# Nanobody replacements at the interface with a DUF493 protein

The target was a DUF493 domain-containing protein from a Flavobacteriales bacterium: MDKYKGLKEKLSKQEFPCKYMFKFIITQAKLVELNPYFKDAQIKTKPSSKGTYISFTAVVIAVSADEIIERYKSLSHIEGLISL

The starting binder was a 122-residue nanobody: QVQLQESGGGLVQAGGSLRLSCAAAGRTSIFSAMGWFRQAPGKEREFVGTMSLSLGITYYADSVKGRFIISRDNAKNTVYLQMNSLKPEDTAVYYCAAYPLPPPTLDIEVYWGQGTQVTVSS

Backbone model:
């Protein structure tokens, strides 16, 4: 039932601190909800040619697996977020 | 070339359940996420939920949280949408979507299935 079990297992083998890349697809209208969660990150965005979607990439220096997992959990209220 | 085929739609009474399947064929190894959208007559296509194929992380629309569950099989070429506690408002054509990891120089490309009708009677 823990939807983060797979990620937790992968991260249990990772040495910290490390660079971690979050990749999402989201609409332009929802980008404002996403940005505050990544103010500590190197952010790149690329809109689709039609402007409907944004490819959002954020690279952080993560100090623990829990930090990464909590970041994903904190985003669960953003409708239309697609995690790559 | 990629093909997505939805199945499992139908007519169900309010409060009932349905399980939709989306089978992916072709070069499916390029997908990093799969998900579900729906479109009711006269309305815009609406996000339902997604699953990261590499991470297993899921996100849902508020209107379906706690009622709909996305899962996949071990073969990683089929995703499911378990729809519980169905309401008349869930009536729509449900589309499977798949997302390759976009290279930096290319546009975002979303692959869509043909859709499967779900009708929830009161």
């Amino acid at each position: 039932m823990d939807k983060y079990k797979g990620l937790k297992e992968k991260l249990s083998k990772q040495e910290f601190p490390c660079k971690y890349m979050f990749k999402f697809i989201i609409t332009q209208a929802k980008l404002v909800e996403l940005n505050p969660y990544f103010k500590d990150a190197q952010i790149k965005t690329k809109p689709s040619s039609k402007g409907t979607y944004i490819s959002f990439t954020a690279v952080v220096i993560a100090v623990s697996a829990d930090e990464i997992i909590e970041r994903y959990k904190s985003l669960s209220h953003i409708e239309g977020l697609i995690s790559l | 070339q990629v093909q997505l085929q939805e199945s499992g739609g139908g007519l169900v009474q309010a409060g009932g359940s349905l399980r939709l399947s989306c089978a992916a064929a072709g070069r499916t190894s390029i997908f990093s996420a799969m998900g579900w959208f729906r479109q009711a007559p006269g309305k815009e296509r609406e996000f339902v939920g997604t699953m990261s194929l590499s991470l297993g992380i899921t996100y849902y629309a508020d209107s379906v949280k706690g009622r709909f569950i996305i899962s996949r099989d071990n073969a990683k070429n089929t995703v499911y949408l378990q729809m519980n506690s169905l309401k008349p408002e869930d009536t729509a054509v449900y589309y499977c979507a798949a997302y390759p990891l976009p290279p930096p120089t290319l546009d975002i490309e979303v692959y869509w299935g043909q859709g499967t009708q779900v009708t929830v009677s009161s």

The site comprised a helical face that met CDR2 (including target Y4, K10 and Y72), a strand and loop region that met CDR3 (target K23, I25 and K46 to S55), and the target's C-terminal tail, E79 to L84, which touched all three CDRs. Numbering is sequential along each chain and follows no antibody scheme.

All structures and outcomes were computed, and none was measured in an assay. Each mutant was built on and compared with the best design so far, called the template.

## CDR3 and the target's tail

P102L replaced a CDR3 proline that only grazed target S55 and L84. Its predicted effect was to reduce binding greatly relative to the template. No reliable complex emerged. With so little direct contact, the proline may have mattered for the shape of the loop.

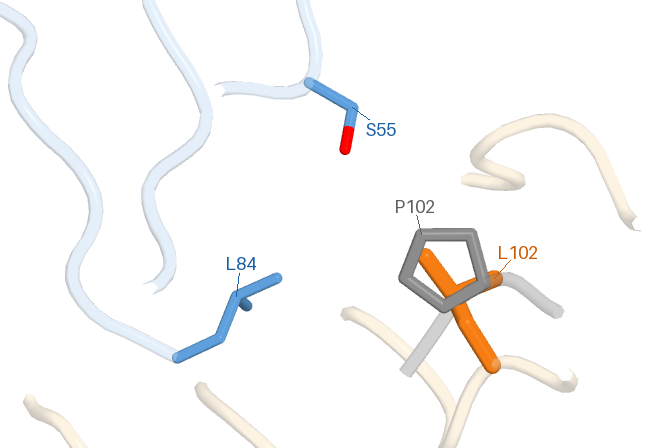
P102L overlaid on the template's pose near target S55 and L84, with the old side chain gray, the new one orange and target residues blue. These views use one predicted model apiece and draw its polar contacts as dashes; a bond that most other predictions lack is treated as absent in the text.

Y99W/L101K/D107N altered CDR3 where Y99 lay against target I25 and I82, L101 against target K23 and L84, and D107 hydrogen-bonded to target S49. Predicted affinity went sharply down, and the binder could not be placed with confidence. A lysine near target K23 might have been repelled, but no replacement was tested separately.

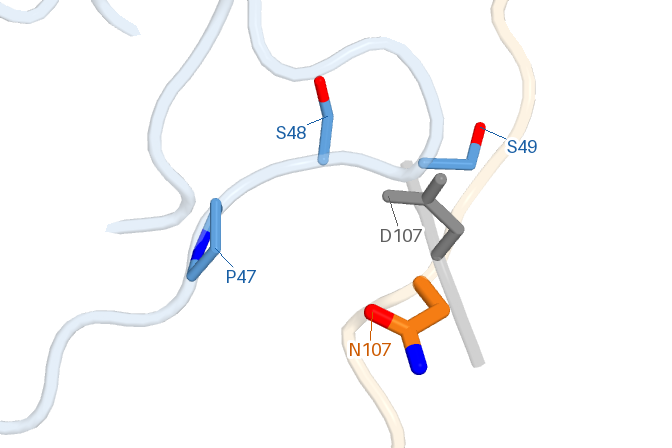
D107N beside target P47, S48 and S49.

T50H changed a CDR2 threonine resting on target I82. Against the template, modelled binding was far weaker, with no dependable pose. The imidazole ring was possibly too bulky to fit against the tail.

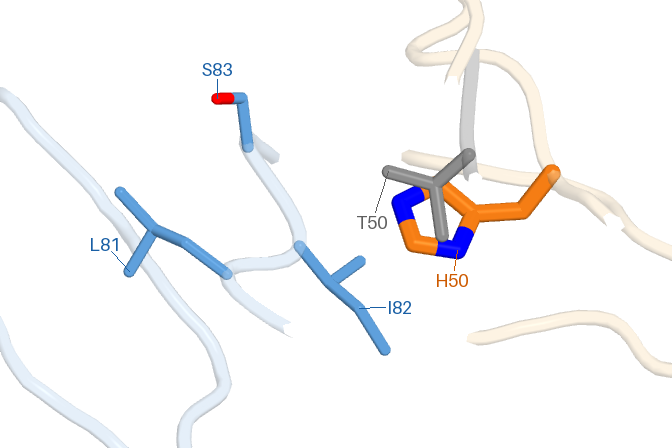
T50H beside target L81, I82 and S83.

S52N lengthened a CDR2 side chain that touched target S83. Its computed binding was judged far better than the template's, and S52N was carried forward. The asparagine hydrogen-bonded to target S83 and the backbone of target L84, suggesting that its amide reached partners that serine could not. Nearby, binder L55 gained a backbone hydrogen bond with target L7 and packing against target L7 and K10, while binder S54 lost its bond to that lysine.

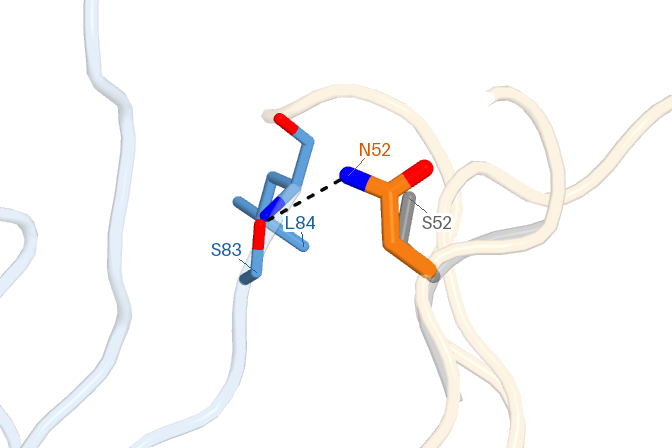
S52N beside target S83 and L84.

## The helical face and the strands

S32T/G56D/I108T involved all three CDRs: S32 contacted target L84, G56 brushed target K3, and I108 sat against target I25, S48, Y53 and I54. The mutant was predicted to be a worse binder than the template. T108 kept only target I25, while T32 and D56 made marginal contact. Lost nonpolar packing at position 108 was a plausible cause, though not an isolated one.

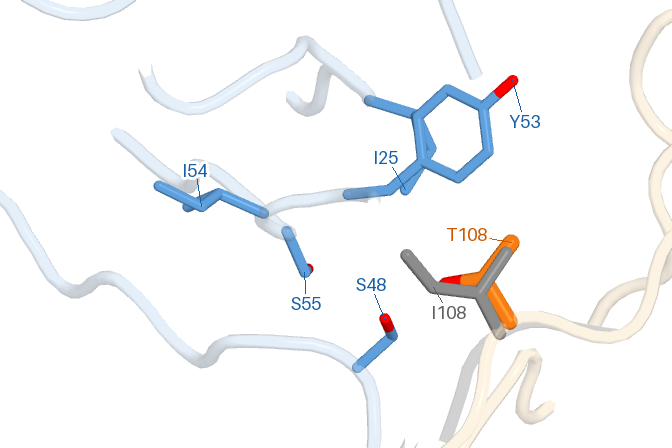
I108T among target I25, S48, Y53, I54 and S55.

I57L moved the branch point of a CDR2 side chain lodged against target Y4, L7 and Y72. The modelled effect was to reduce binding. Leucine kept both tyrosines but not target L7. Binder Y59 lost its bond to target Y72 and its packing with target L75, and binder K65 lost its bond to target S76. Isoleucine's shape may therefore have helped to seat neighbouring residues.

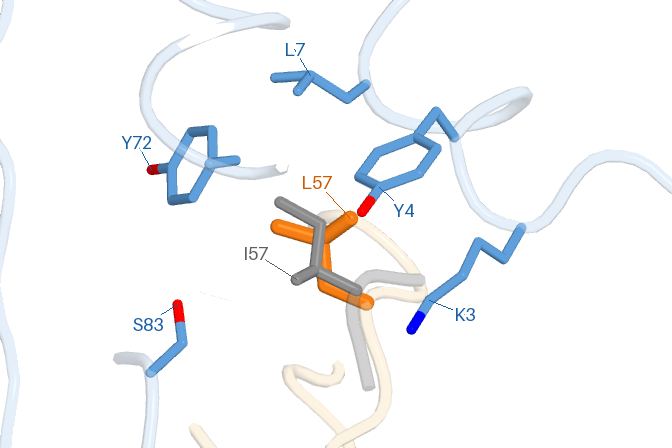
I57L with target K3, Y4, L7, Y72 and S83.

N52Y/Y99N/L106W replaced the asparagine bonded to target S83 and L84, the ring on target I25 and I82, and a leucine that skimmed target K46. Computed affinity fell steeply, leaving no trustworthy complex. Crowding at position 52 or loss of the ring at 99 could have contributed.

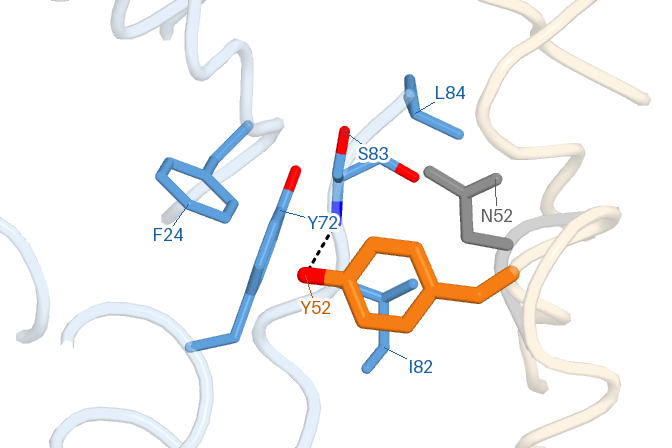
N52Y with target F24, Y72 and I82 to L84.

Y99F removed only the hydroxyl from the CDR3 ring on target I25 and I82. Predicted binding was stronger than the template's, and Y99F was retained alongside S52N. Phenylalanine kept both contacts, binder V110 gained packing against target Y53, and binder L55 lost its packing with target Y72. A wholly nonpolar ring probably suited the isoleucines better.

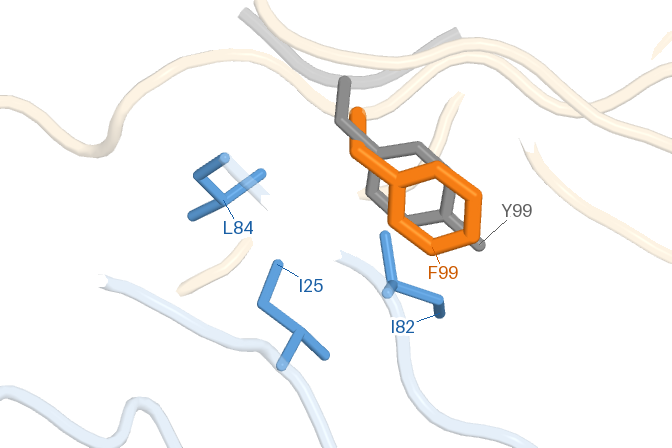
Y99F beside target I25, I82 and L84.

## The CDR2 tip and the N-terminal helix

G56D/I57Y/L101V changed a glycine lightly touching target K3, the isoleucine on target Y4 and Y72, and the leucine on target K23 and L84. Its modelled binding was judged far worse than the template's. No credible pose was obtained, so contacts could not explain the result.

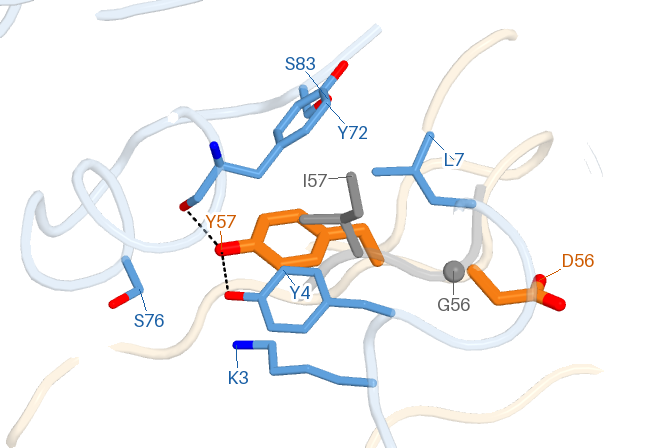
I57Y and G56D near target K3, Y4, L7 and Y72.

L55F/I57L/F99W exchanged hydrophobic residues: L55 lay on target L7 and K10, I57 on target Y4 and Y72, and F99 on target I25 and I82. This mutant was expected to be a far poorer binder than the template. F55 met target G6, L7 and Y72 without the backbone bond that L55 had made, L57 kept both tyrosines, and W99 lost target I25. Binder Y59, L101 and D107 also lost contacts, perhaps because the larger rings shifted the loops.

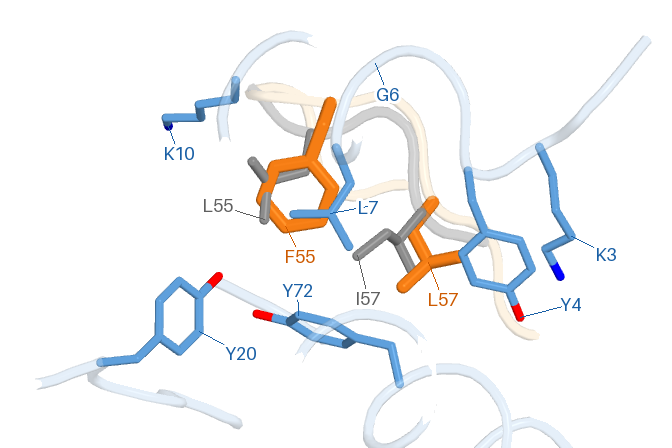
L55F and I57L near target Y4, G6, L7, K10 and Y72.

N52Y/L55I/G56V was confined to CDR2, at residues touching target S83 and L84, L7 and K10, and, faintly, K3. Its predicted effect was a large reduction in binding, and the binder's placement was uncertain. Loss of the N52 amide was a likely contributor, although β-branched residues might also have strained the turn.

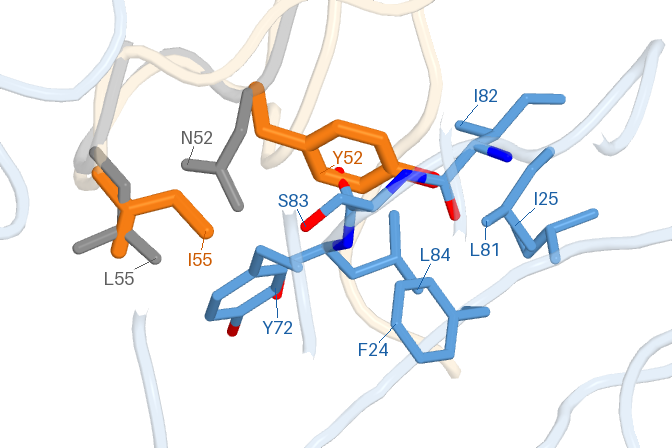
L55I and N52Y overlaid on the template's pose near target F24, Y72 and L81 to L84.

L55W/I57S/V110A replaced the leucine on target L7 and K10, the isoleucine on target Y4 and Y72, and a CDR3 valine on target Y53. Modelled affinity dropped markedly. W55 contacted target G6, L7 and Y72 but lacked the backbone bond, S57 left the tyrosines to bond with the backbone of target K3, and A110 made no lasting contact. Binder N52 traded its earlier bonds for a bond to the backbone of target S83, suggesting that the disturbance spread to the tail.

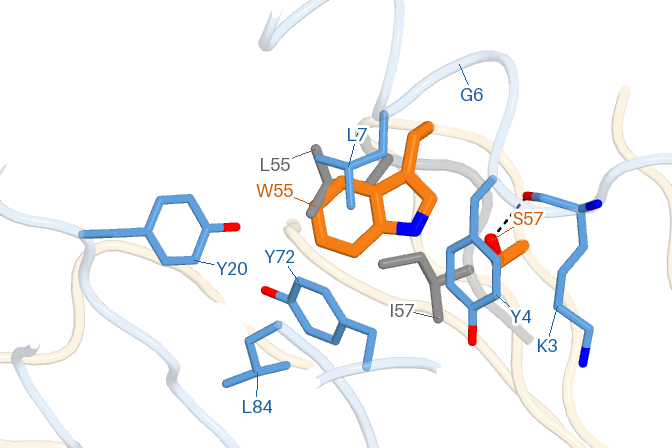
L55W and I57S near target K3, Y4, G6, L7 and Y72.

## Around the C-terminal residues

N52R placed a long, charged side chain where the amide bonded to target S83 and L84. Against the template, computed binding was far weaker, and no convincing complex formed. Together with the mutants containing N52Y, this suggested room for only a compact polar group.

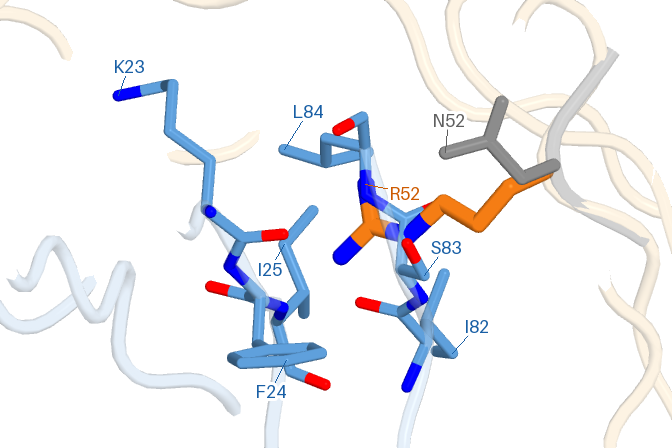
N52R overlaid on the template's pose near target K23 to I25 and I82 to L84.

A33M enlarged a CDR1 alanine in glancing contact with target I82, S83 and L84. Its predicted binding was judged much worse than the template's, with no reliable pose. Methionine may have taken space needed by the tail or by adjacent binder loops.

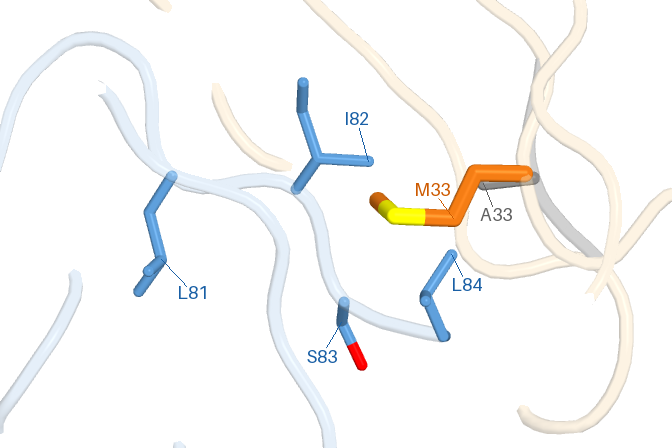
A33M overlaid on the template's pose near target L81 to L84.

F99I put a branched aliphatic residue in place of the ring on target I25 and I82. The mutant was modelled as a far worse binder than the template. Isoleucine contacted target I82 and L84 but not I25, binder L101 lost target K23 and L84, and binder D62 lost its backbone bond to target E79. Hydrophobicity alone was apparently insufficient without the reach and flat shape of a six-membered ring.

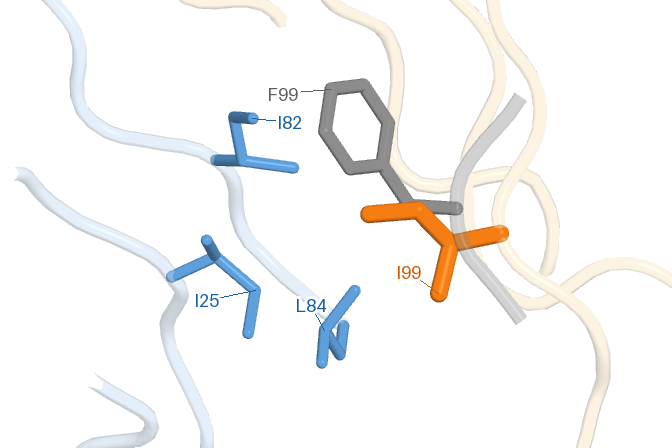
F99I beside target I25, I82 and L84.

S32K/P100S/L106N changed the CDR1 serine on target L84 and two CDR3 residues that grazed target L84 and K46, respectively. The computed effect was to improve binding, and all three replacements entered the template. K32 still rested on target L84, S100 had no stable contact, and N106 remained marginal. The gains lay elsewhere: binder N52 packed against target L84, binder F99 reached target Y53, and the backbone of binder T105 bonded to target K46. CDR3 may have settled differently, but no single replacement could be credited.

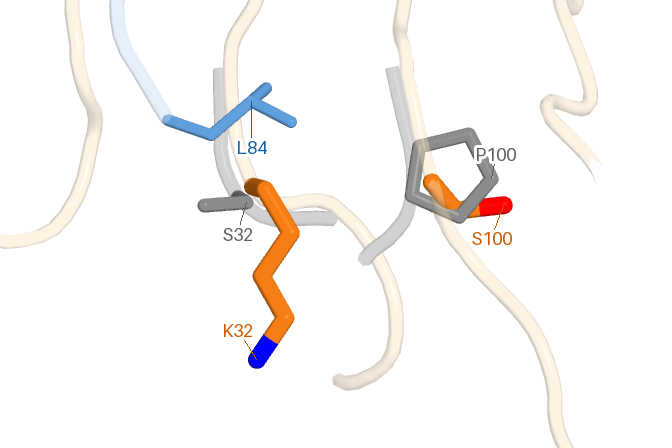
S32K and P100S beside target L84.

Y59Q replaced a CDR2 tyrosine that bonded to the backbone of target Y72 and lay across target L75, S76, L81 and S83. Predicted affinity went down. Glutamine bonded to the backbone of target L75, S76 and I78 but packed only against S76 and L81. Binder N52 lost its bond to target S83, and binder D107 exchanged its bonds to target S49 for a salt bridge with target K46. The new polar contacts apparently did not make up for the ring.

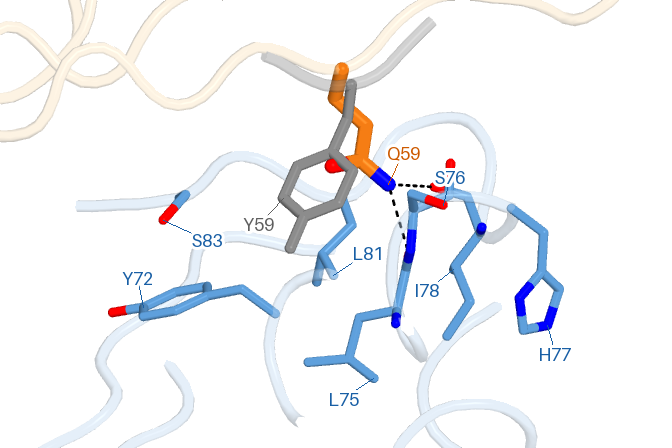
Y59Q among target Y72, L75 to I78, L81 and S83.

## The interface as a whole

The best design carried S32K/S52N/Y99F/P100S/L106N. Its interface was modelled with confidence, and it was predicted to bind far better than the starting nanobody.

Its sequence was: QVQLQESGGGLVQAGGSLRLSCAAAGRTSIFKAMGWFRQAPGKEREFVGTMNLSLGITYYADSVKGRFIISRDNAKNTVYLQMNSLKPEDTAVYYCAAFSLPPPTNDIEVYWGQGTQVTVSS

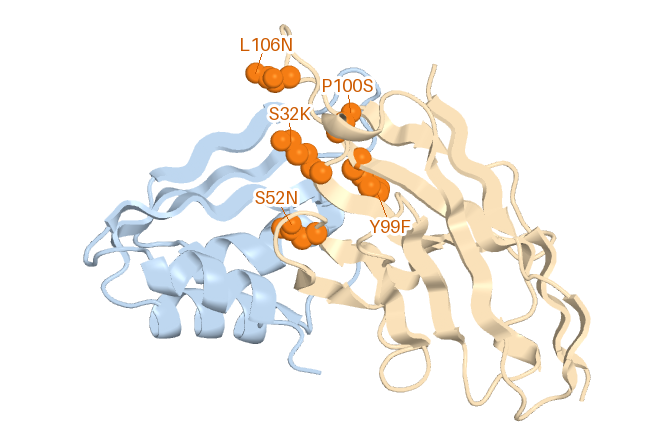
The final complex, with the target pale blue, the binder pale orange and side chains that differ from the start as orange spheres.

The predictions favored a binder that held the target's tail with a compact amide at position 52 and a phenyl ring at 99, while keeping positions 33 and 50 small. On the helical face they favored isoleucine at binder position 57 and tyrosine at 59, and within CDR3 they favored proline at 102. Binder L55, L101, I108 and V110 supplied nonpolar packing and D107 bonded to target S49, although these positions were varied only in combinations. K32, S100 and N106 were likewise supported only as a group.

The predictions disfavored bulky residues at binder positions 33, 50 and 52, and removal of the rings at 59 or 99. Even a change between isomers at 57 was costly, suggesting that this target required the right side-chain shape as well as the right polarity.